Scientist: A nanobody has to make flexible loops settle on a protein surface where greasy, polar and charged side chains mingle, and repay the cost of displacing water. Our target is a lipocalin-like domain-containing protein from Roseivirga.

Target: MKKSIYLLLLISFASCRNTDHLSPLDLVGTWQNTALNVDINSVNDTDSMSTLVVAPGEWEKVLSIKPIKTTYWTDGTFASVYIGLDGKELGREKGKWSISNDSLILVSNNYRNAYRVTFSKDQARFVSLLDWDQDGSRDDLYDGWQKKVN

Starting nanobody: QVQLVESGGGLVQAGGSLRLSCAASGANINLLRVTWFRQAPGKEREFVAAVLTVLDITTYLPSVKGRFTISRDNAKNTVYLQMSSLKPEDTAVYYCGGKIFPPSQSRDNYNYWGQGTQVTVSS

Folding the sequences together gives this model.
């Protein structure tokens, strides 16, 4: 049984575990990517669009990296760790997370991304508009699935 | 550890051509968004061209569009910048920068940089 009752008193929600609201209790822990869909719009100076699809089980084949591990801690920090297929750490990203209006806000050195997060058992879906092709517009639809691994 | 090494710079006459190479080691280039930057003396570093390698999506600085072409060879784990119709204002040190895909962490923060290769275009 989790002891995050203090935070729940301000939300005044029912004890139902299948809520649609984003709760820190559901987020804290370590997650791994399982699937991803990114719709890339307005590819530099054109009307063209592209879609990146990573189906379940295809992460390593498509992206040439292990599923990304992201840990959210109770102190409001997070880290994502990038591991190569040979098991070596390629890099990591660190920052702060918070929840505002049912959105997960991630802040790191030079960015702030907002995600709509929904939970289903040990899985979560992260949806956002991002600047994926780095053309200066946040018009690319990120739709990623993750599973909790502890 | 991921490393990037540029090569292919040199001295060339205006109107000439060069091909720069950005060889990666320690990671497959499909893991990376690879970007070419350049820096002329006394100026800030300037974006030139980028490729999102997994989708082969390219972006160019307007002043080089049609003259420069970014491409790749997955077997050599290398990204190329083919530069044609070179002008004296293209004179700069050219750098390749790499960012681990997915690039959602930061638009302007690159994890890996090469040492640079000098391109000099004489009139």
């Amino acid at each position: 049984m989790k002891k995050s009752i203090y935070l729940l008193l301000l939300i005044s929600f029912a004890s139902c575990r299948n809520t649609d609201h984003l709760s820190p209790l559901d987020l804290v822990g370590t997650w791994q990517n399982t699937a991803l869909n990114v719709d890339i719009n307005s590819v530099n100076d054109t009307d063209s669009m592209s879609t990146l699809v990573v189906a379940p089980g295809e992460w390593e084949k498509v992206l040439s990296i292990k599923p990304i591990k992201t840990t959210y801690w109770t102190d409001g920090t997070f880290a994502s760790v990038y591991i190569g297929l040979d098991g070596k750490e390629l890099g990591r990203e660190k920052g702060k997370w918070s929840i505002s209006n049912d959105s997960l806000i991630l802040v790191s050195n030079n960015y702030r991304n907002a995600y709509r997060v929904t939970f289903s058992k040990d899985q979560a879906r992260f949806v956002s508009l991002l600047d994926w092709d780095q053309d200066g517009s946040r018009d690319d639809l990120y739709d990623g699935w993750q599973k909790k691994v502890n | 550890q991921v490393q990037l090494v540029e090569s292919g710079g040199g001295l060339v006459q205006a109107g000439g051509s060069l091909r720069l190479s950005c060889a990666a080691s320690g990671a497959n280039i499909n893991l990376l968004r690879v970007t070419w930057f350049r820096q002329a003396p006394g100026k800030e570093r300037e974006f030139v061209a980028a490729v999102l390698t997994v989708l082969d999506i390219t972006t160019y600085l307007p002043s080089v569009k049609g003259r420069f072409t970014i491409s790749r060879d997955n077997a050599k784990n290398t990204v190329y910048l083919q530069m044609s119709s070179l002008k004296p204002e293209d004179t700069a040190v050219y750098y390749c920068g790499g960012k681990i895909f997915p690039p959602s962490q930061s638009r302007d923060n690159y994890n890996y940089w090469g040492q640079g290769t000098q391109v000099t275009v004489s009139s």

Colleague: Every structure and binding effect here is a computed prediction, with no laboratory measurement behind it. Numbering runs sequentially along each chain, without an antibody scheme. Replacements are always in the binder, and each step is compared with the working design, the best so far.

Scientist: The starting design has no reliable pose, so no contacts to go on. What is the effect of R33->S + I57->R, in CDR1 and CDR2?

Colleague: Negative, by prediction. The pose stays uncertain, so contacts cannot explain why.

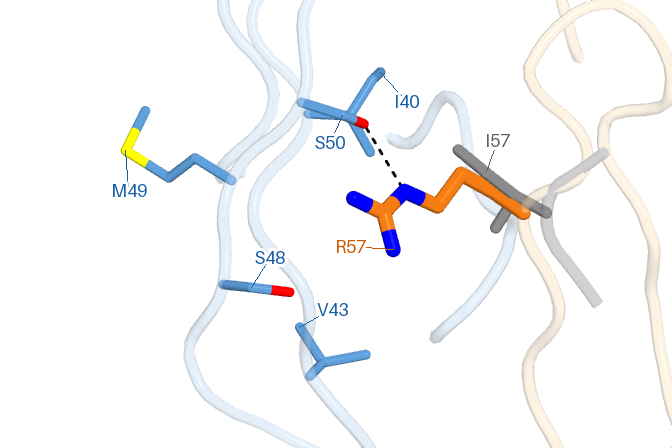
I57->R near target I40, V43 and S50, with the old side chain gray, the new one orange and target residues blue. Throughout, dashed lines are the polar contacts of just the one model drawn; the text counts only contacts that most of the models share.

Scientist: Is binding gained or reduced with L55->H + Q105->Y, in CDR2 and CDR3?

Colleague: Reduced, in the model. Again no trustworthy pose emerges to interpret.

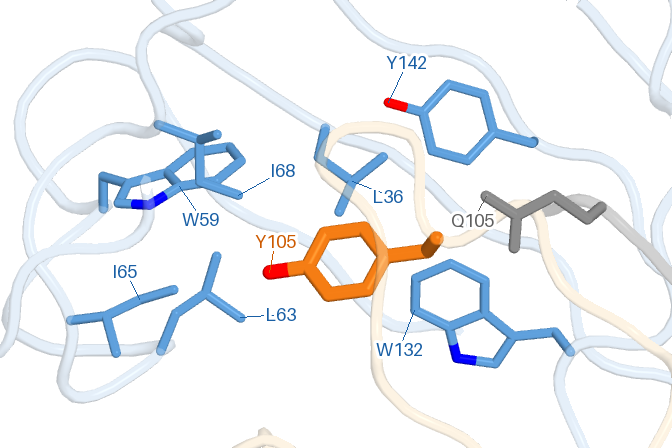
Q105->Y near target W59, I68 and W132, with the old binder laid onto the new pose.

Scientist: Predict the consequence of P102->V + S106->M, both in CDR3.

Colleague: Probably no change in engagement. V102 rests on target Y82 and M106 grazes target N113 and R138, but the starting design stays.

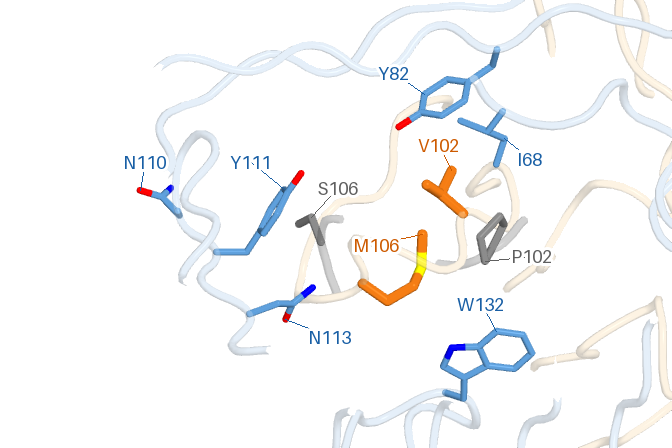
S106->M + P102->V near target Y82, N113 and W132.

Scientist: Would you expect V54->I, in CDR2, to destabilise the complex?

Colleague: No, it is predicted to stabilise it, and becomes the working design. I54 packs against V62 and L63 on a target helix. Its extra carbon plausibly reaches that greasy patch and helps settle the pose.

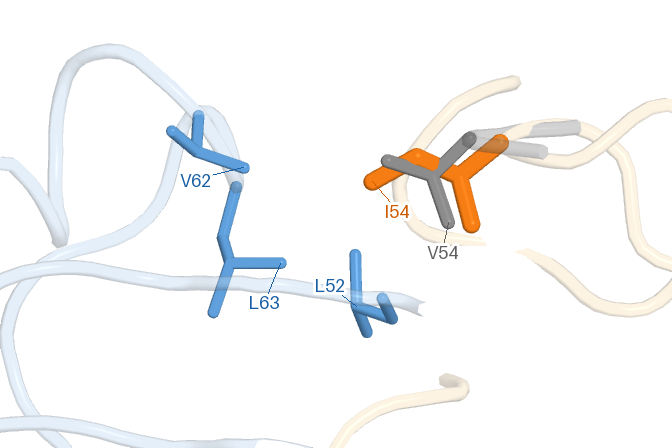
V54->I near target L52, V62 and L63.

Scientist: In CDR3, P103 lies against target Y82 and W132, and S104 brushes target Q134. What is the effect of P103->D + S104->I?

Colleague: Neutral in the prediction, so neither is kept. Both make only glancing contacts. Binder K99 gains a salt bridge to target E93, and binder T59 a hydrogen bond to the target D133 backbone, perhaps offsetting the lost packing.

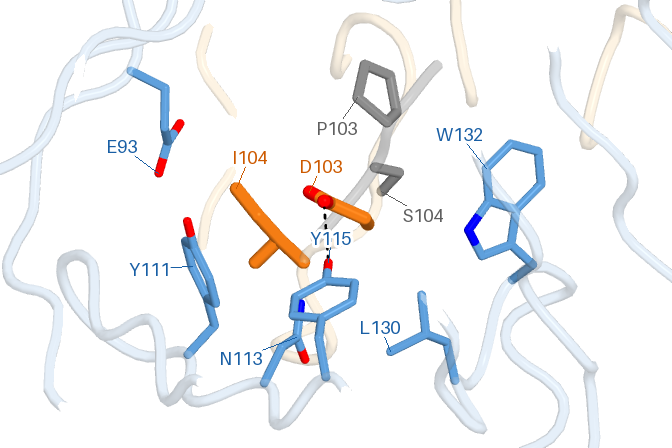
P103->D + S104->I near target Y111, N113 and W132, with the old binder laid onto the new pose.

Scientist: Binder L31 in CDR1 touches target I65, and binder L52 in CDR2 touches target D133. Is binding gained or reduced with L31->A + L52->V?

Colleague: Gained, the model says, and both carry forward. The pose shifts: A31 meets target S64, V52 reaches target W132 as well as D133, and binder T59 bonds to that D133 backbone. Smaller side chains may allow closer seating.

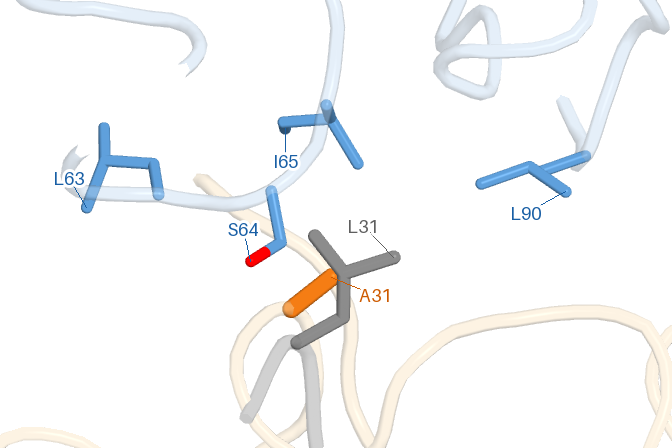
L31->A near target L63, S64 and I65.

Scientist: G26 in CDR1 grazes target L90, while I100 in CDR3 packs against target Y82 and L90. What follows from G26->I + I100->R?

Colleague: Much weaker predicted engagement, with no dependable pose left. Arginine may put charge against a hydrophobic patch, or losing glycine may strain CDR1.

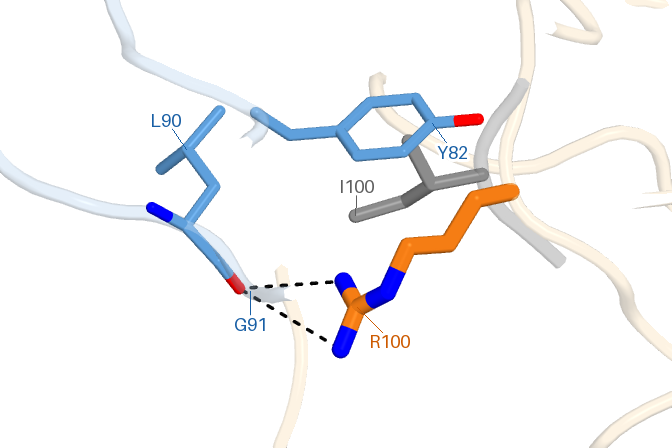
I100->R near target Y82, L90 and G91.

Scientist: In CDR3, F101 nestles among target L36, W59, I68, W132 and Y142, its backbone bonded to target Y82. Y112 hydrogen-bonds to the target L90 backbone. Would F101->Y + Y112->I destabilise the complex?

Colleague: Yes, that is the prediction. The pose moves, Y101 retains only target W132, and I112 loses steady contact. The pocket may dislike an added hydroxyl, though the lost bond at 112 could also matter.

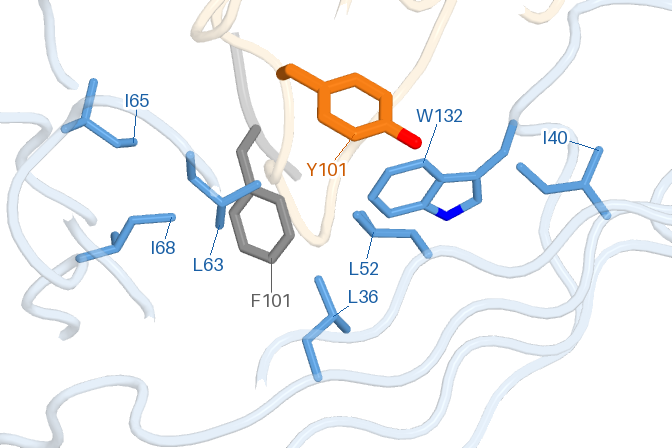
F101->Y near target L36, I68 and W132.

Scientist: F101 is back in that pocket, and S104 touches target Y111. What is the effect of F101->V + S104->F?

Colleague: Negative, as computed. In a shifted pose, V101 keeps only target W132, while F104 finds target L106 and Y115. Valine is probably too small for the pocket, although F104 may share the blame.

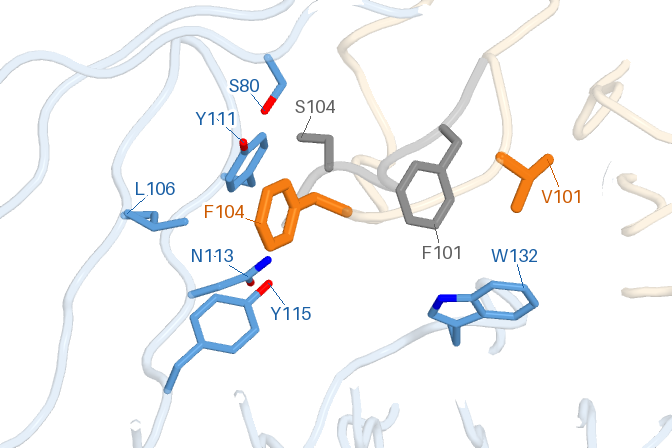
S104->F + F101->V near target L106, Y115 and W132, with the old binder laid onto the new pose.

Scientist: A31 sits on target S64, and N109 in CDR3 on target N110 and Y111. Is binding gained or reduced with A31->L + N109->D?

Colleague: Predicted binding is reduced. L31 returns to target I65, D109 only skims target N110, and binder I57 leaves target I40. Restored bulk at 31 may disturb the seating, but this pair cannot establish that.

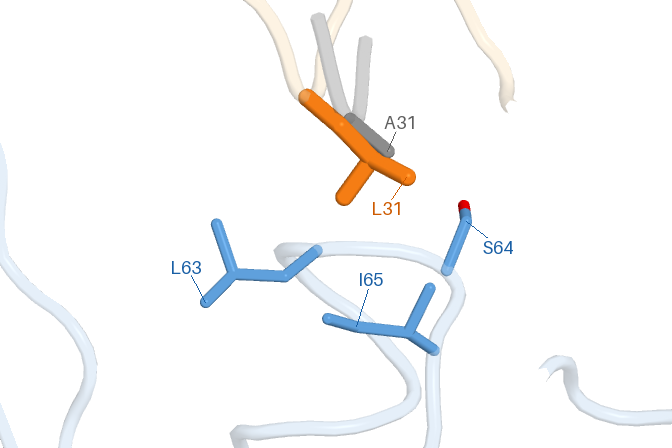
A31->L near target L63, S64 and I65.

Scientist: V52 contacts target W132 and D133. P103 contacts target L130 and W132, with a backbone bond to target N113. Predict the consequence of V52->T + P103->Y.

Colleague: Engagement is expected to stay about the same, so neither is adopted. The pose shifts, T52 loses steady contact, and Y103 lies on target Y82. Aromatic packing might compensate.

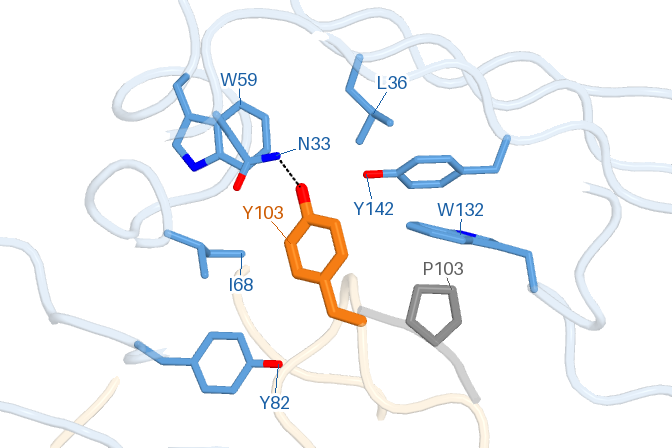
P103->Y near target Y82, W132 and Y142.

Scientist: F101 fills its pocket, and Q105 makes a web of hydrogen bonds involving target N113, S128 and R138. Would F101->P + Q105->R destabilise the complex?

Colleague: Yes, severely in the model, and no credible pose survives. Proline removes the aromatic ring and constrains the backbone, while arginine may be repelled by target R138. Either could be responsible.

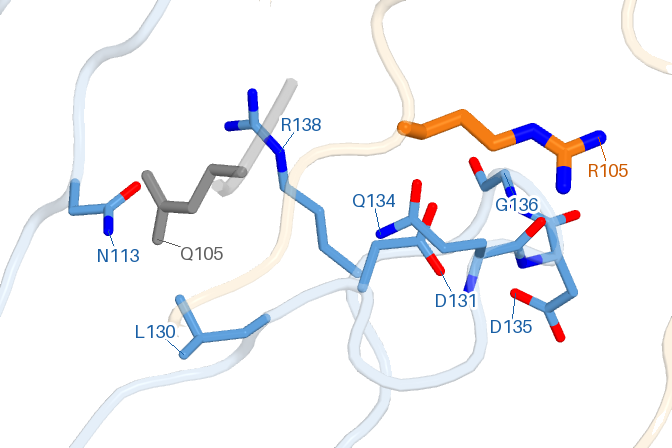
Q105->R near target N113, L130 and R138, with the variant laid onto the earlier pose.

Scientist: T35 in CDR1 barely reaches target Q134, and N109 rests on target N110 and Y111. What is the effect of T35->A + N109->D?

Colleague: Positive, by prediction, and both are kept. A35 has no steady contact, D109 keeps the same partners, and binder framework F47 gains target Q134. The contacts do not clearly explain the gain, but aspartate's success here makes L31 the likelier culprit earlier.

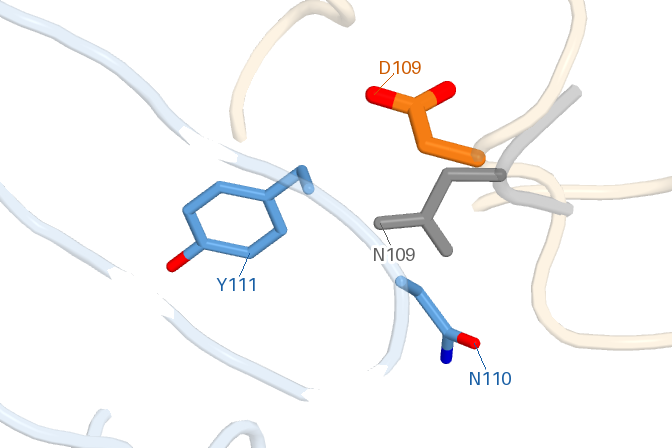
N109->D near target N110 and Y111.

Scientist: L32 in CDR1 has no lasting target contact. Is binding gained or reduced with L32->N?

Colleague: Reduced, according to the model. N32 merely brushes target W132. Leucine may support the loop's shape from within.

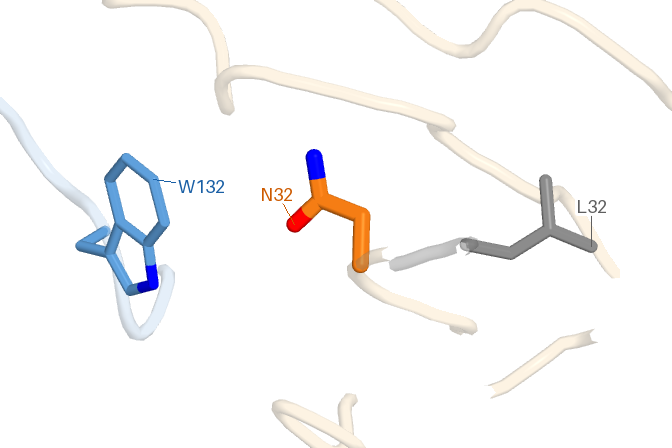
L32->N near target W132.

Scientist: T53 in CDR2 has no steady contact either. Q105 packs against target N113, L130 and R138, hydrogen-bonding to the last. What follows from T53->P + Q105->A?

Colleague: Stronger predicted engagement, so both join the working design. P53 stays off the target, and A105 bonds to target R138 through its backbone. Binder N30 gains a hydrogen bond to target S64, and binder L55 packs against target T51. Proline may stiffen CDR2, and the glutamine side chain appears dispensable, but their shares are unknown.

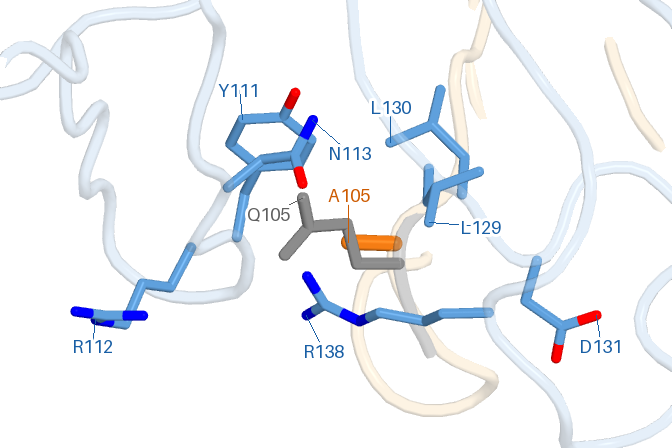
Q105->A near target N113, L130 and R138.

Scientist: I57 lies on target I40 and V43. Would I57->H destabilise the complex?

Colleague: No, modelled stability stays about the same, and isoleucine remains. H57 hydrogen-bonds to target S50, apparently an even trade for the hydrophobic contacts.

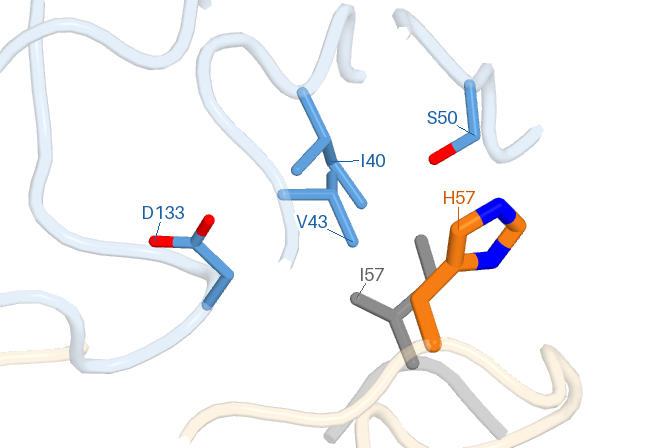
I57->H near target I40, V43 and S50.

Scientist: With I57 on that same patch and A35 lacking steady contact, what is the effect of A35->T + I57->H?

Colleague: Neutral, as predicted, and neither is kept. H57 now packs against target I40 and D133, and T35 finds no partner. Position 35 seems to matter little, which points tentatively to D109 for their joint gain.

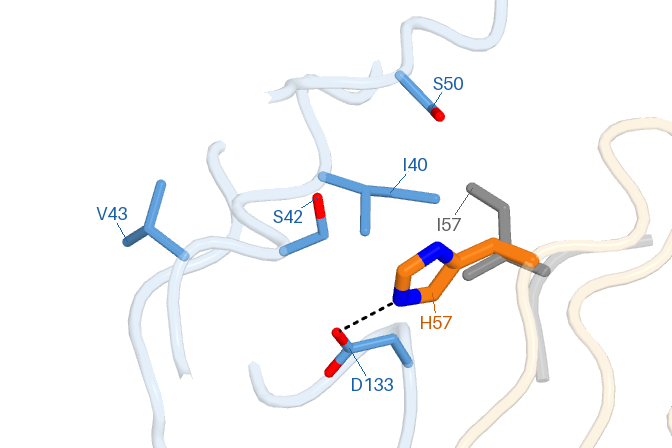
I57->H near target I40, S50 and D133.

Scientist: T59 in CDR2 bonds to the target D133 backbone and touches target Q134 and D135. Binder N111 in CDR3 grazes target N110. Is binding gained or reduced with T59->I + N111->H?

Colleague: Greatly reduced, in the prediction. The pose shifts, I59 moves to target N44, and H111 skims target R92. Isoleucine lacks threonine's hydroxyl, which probably secured that polar loop, though H111 may contribute.

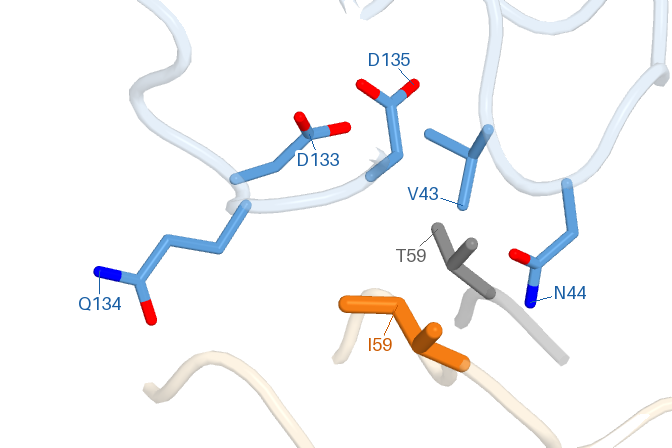
T59->I near target N44, D133 and Q134.

Scientist: Which design comes out best?

Colleague: The one carrying L31->A + T35->A + L52->V + T53->P + V54->I + Q105->A + N109->D. It has a confident modelled interface and far better predicted binding than the start.

Final nanobody: QVQLVESGGGLVQAGGSLRLSCAASGANINALRVAWFRQAPGKEREFVAAVVPILDITTYLPSVKGRFTISRDNAKNTVYLQMSSLKPEDTAVYYCGGKIFPPSASRDDYNYWGQGTQVTVSS

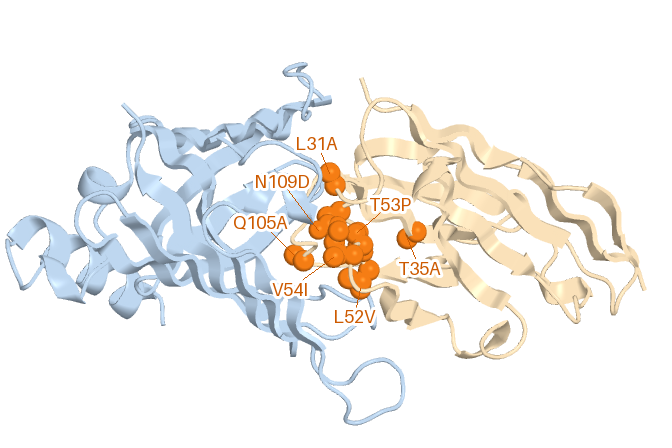
The final complex, with the target pale blue, the binder pale orange and side chains that differ from the start as orange spheres.

Scientist: So what does this target want from a binder?

Colleague: The predictions favor a hydrophobic centre: binder F101 among target L36, W59, L63 and I68, I100 on target Y82 and L90, and I54 on target L52 and V62. The target loop from W132 to D135 is held by binder R33, V52 and T59, with the hydroxyl at 59 apparently valuable. Binder K65 and K99 add salt bridges to target D45 and E93.

They also favor small residues at binder 31 and 105, proline at 53 and aspartate at 109, although these arrived in pairs. Position 57 accepts isoleucine or histidine. They argue against asparagine at 32 and, with the same caution about pairs, against charge at 100, isoleucine at 59, and tyrosine, valine or proline in place of F101.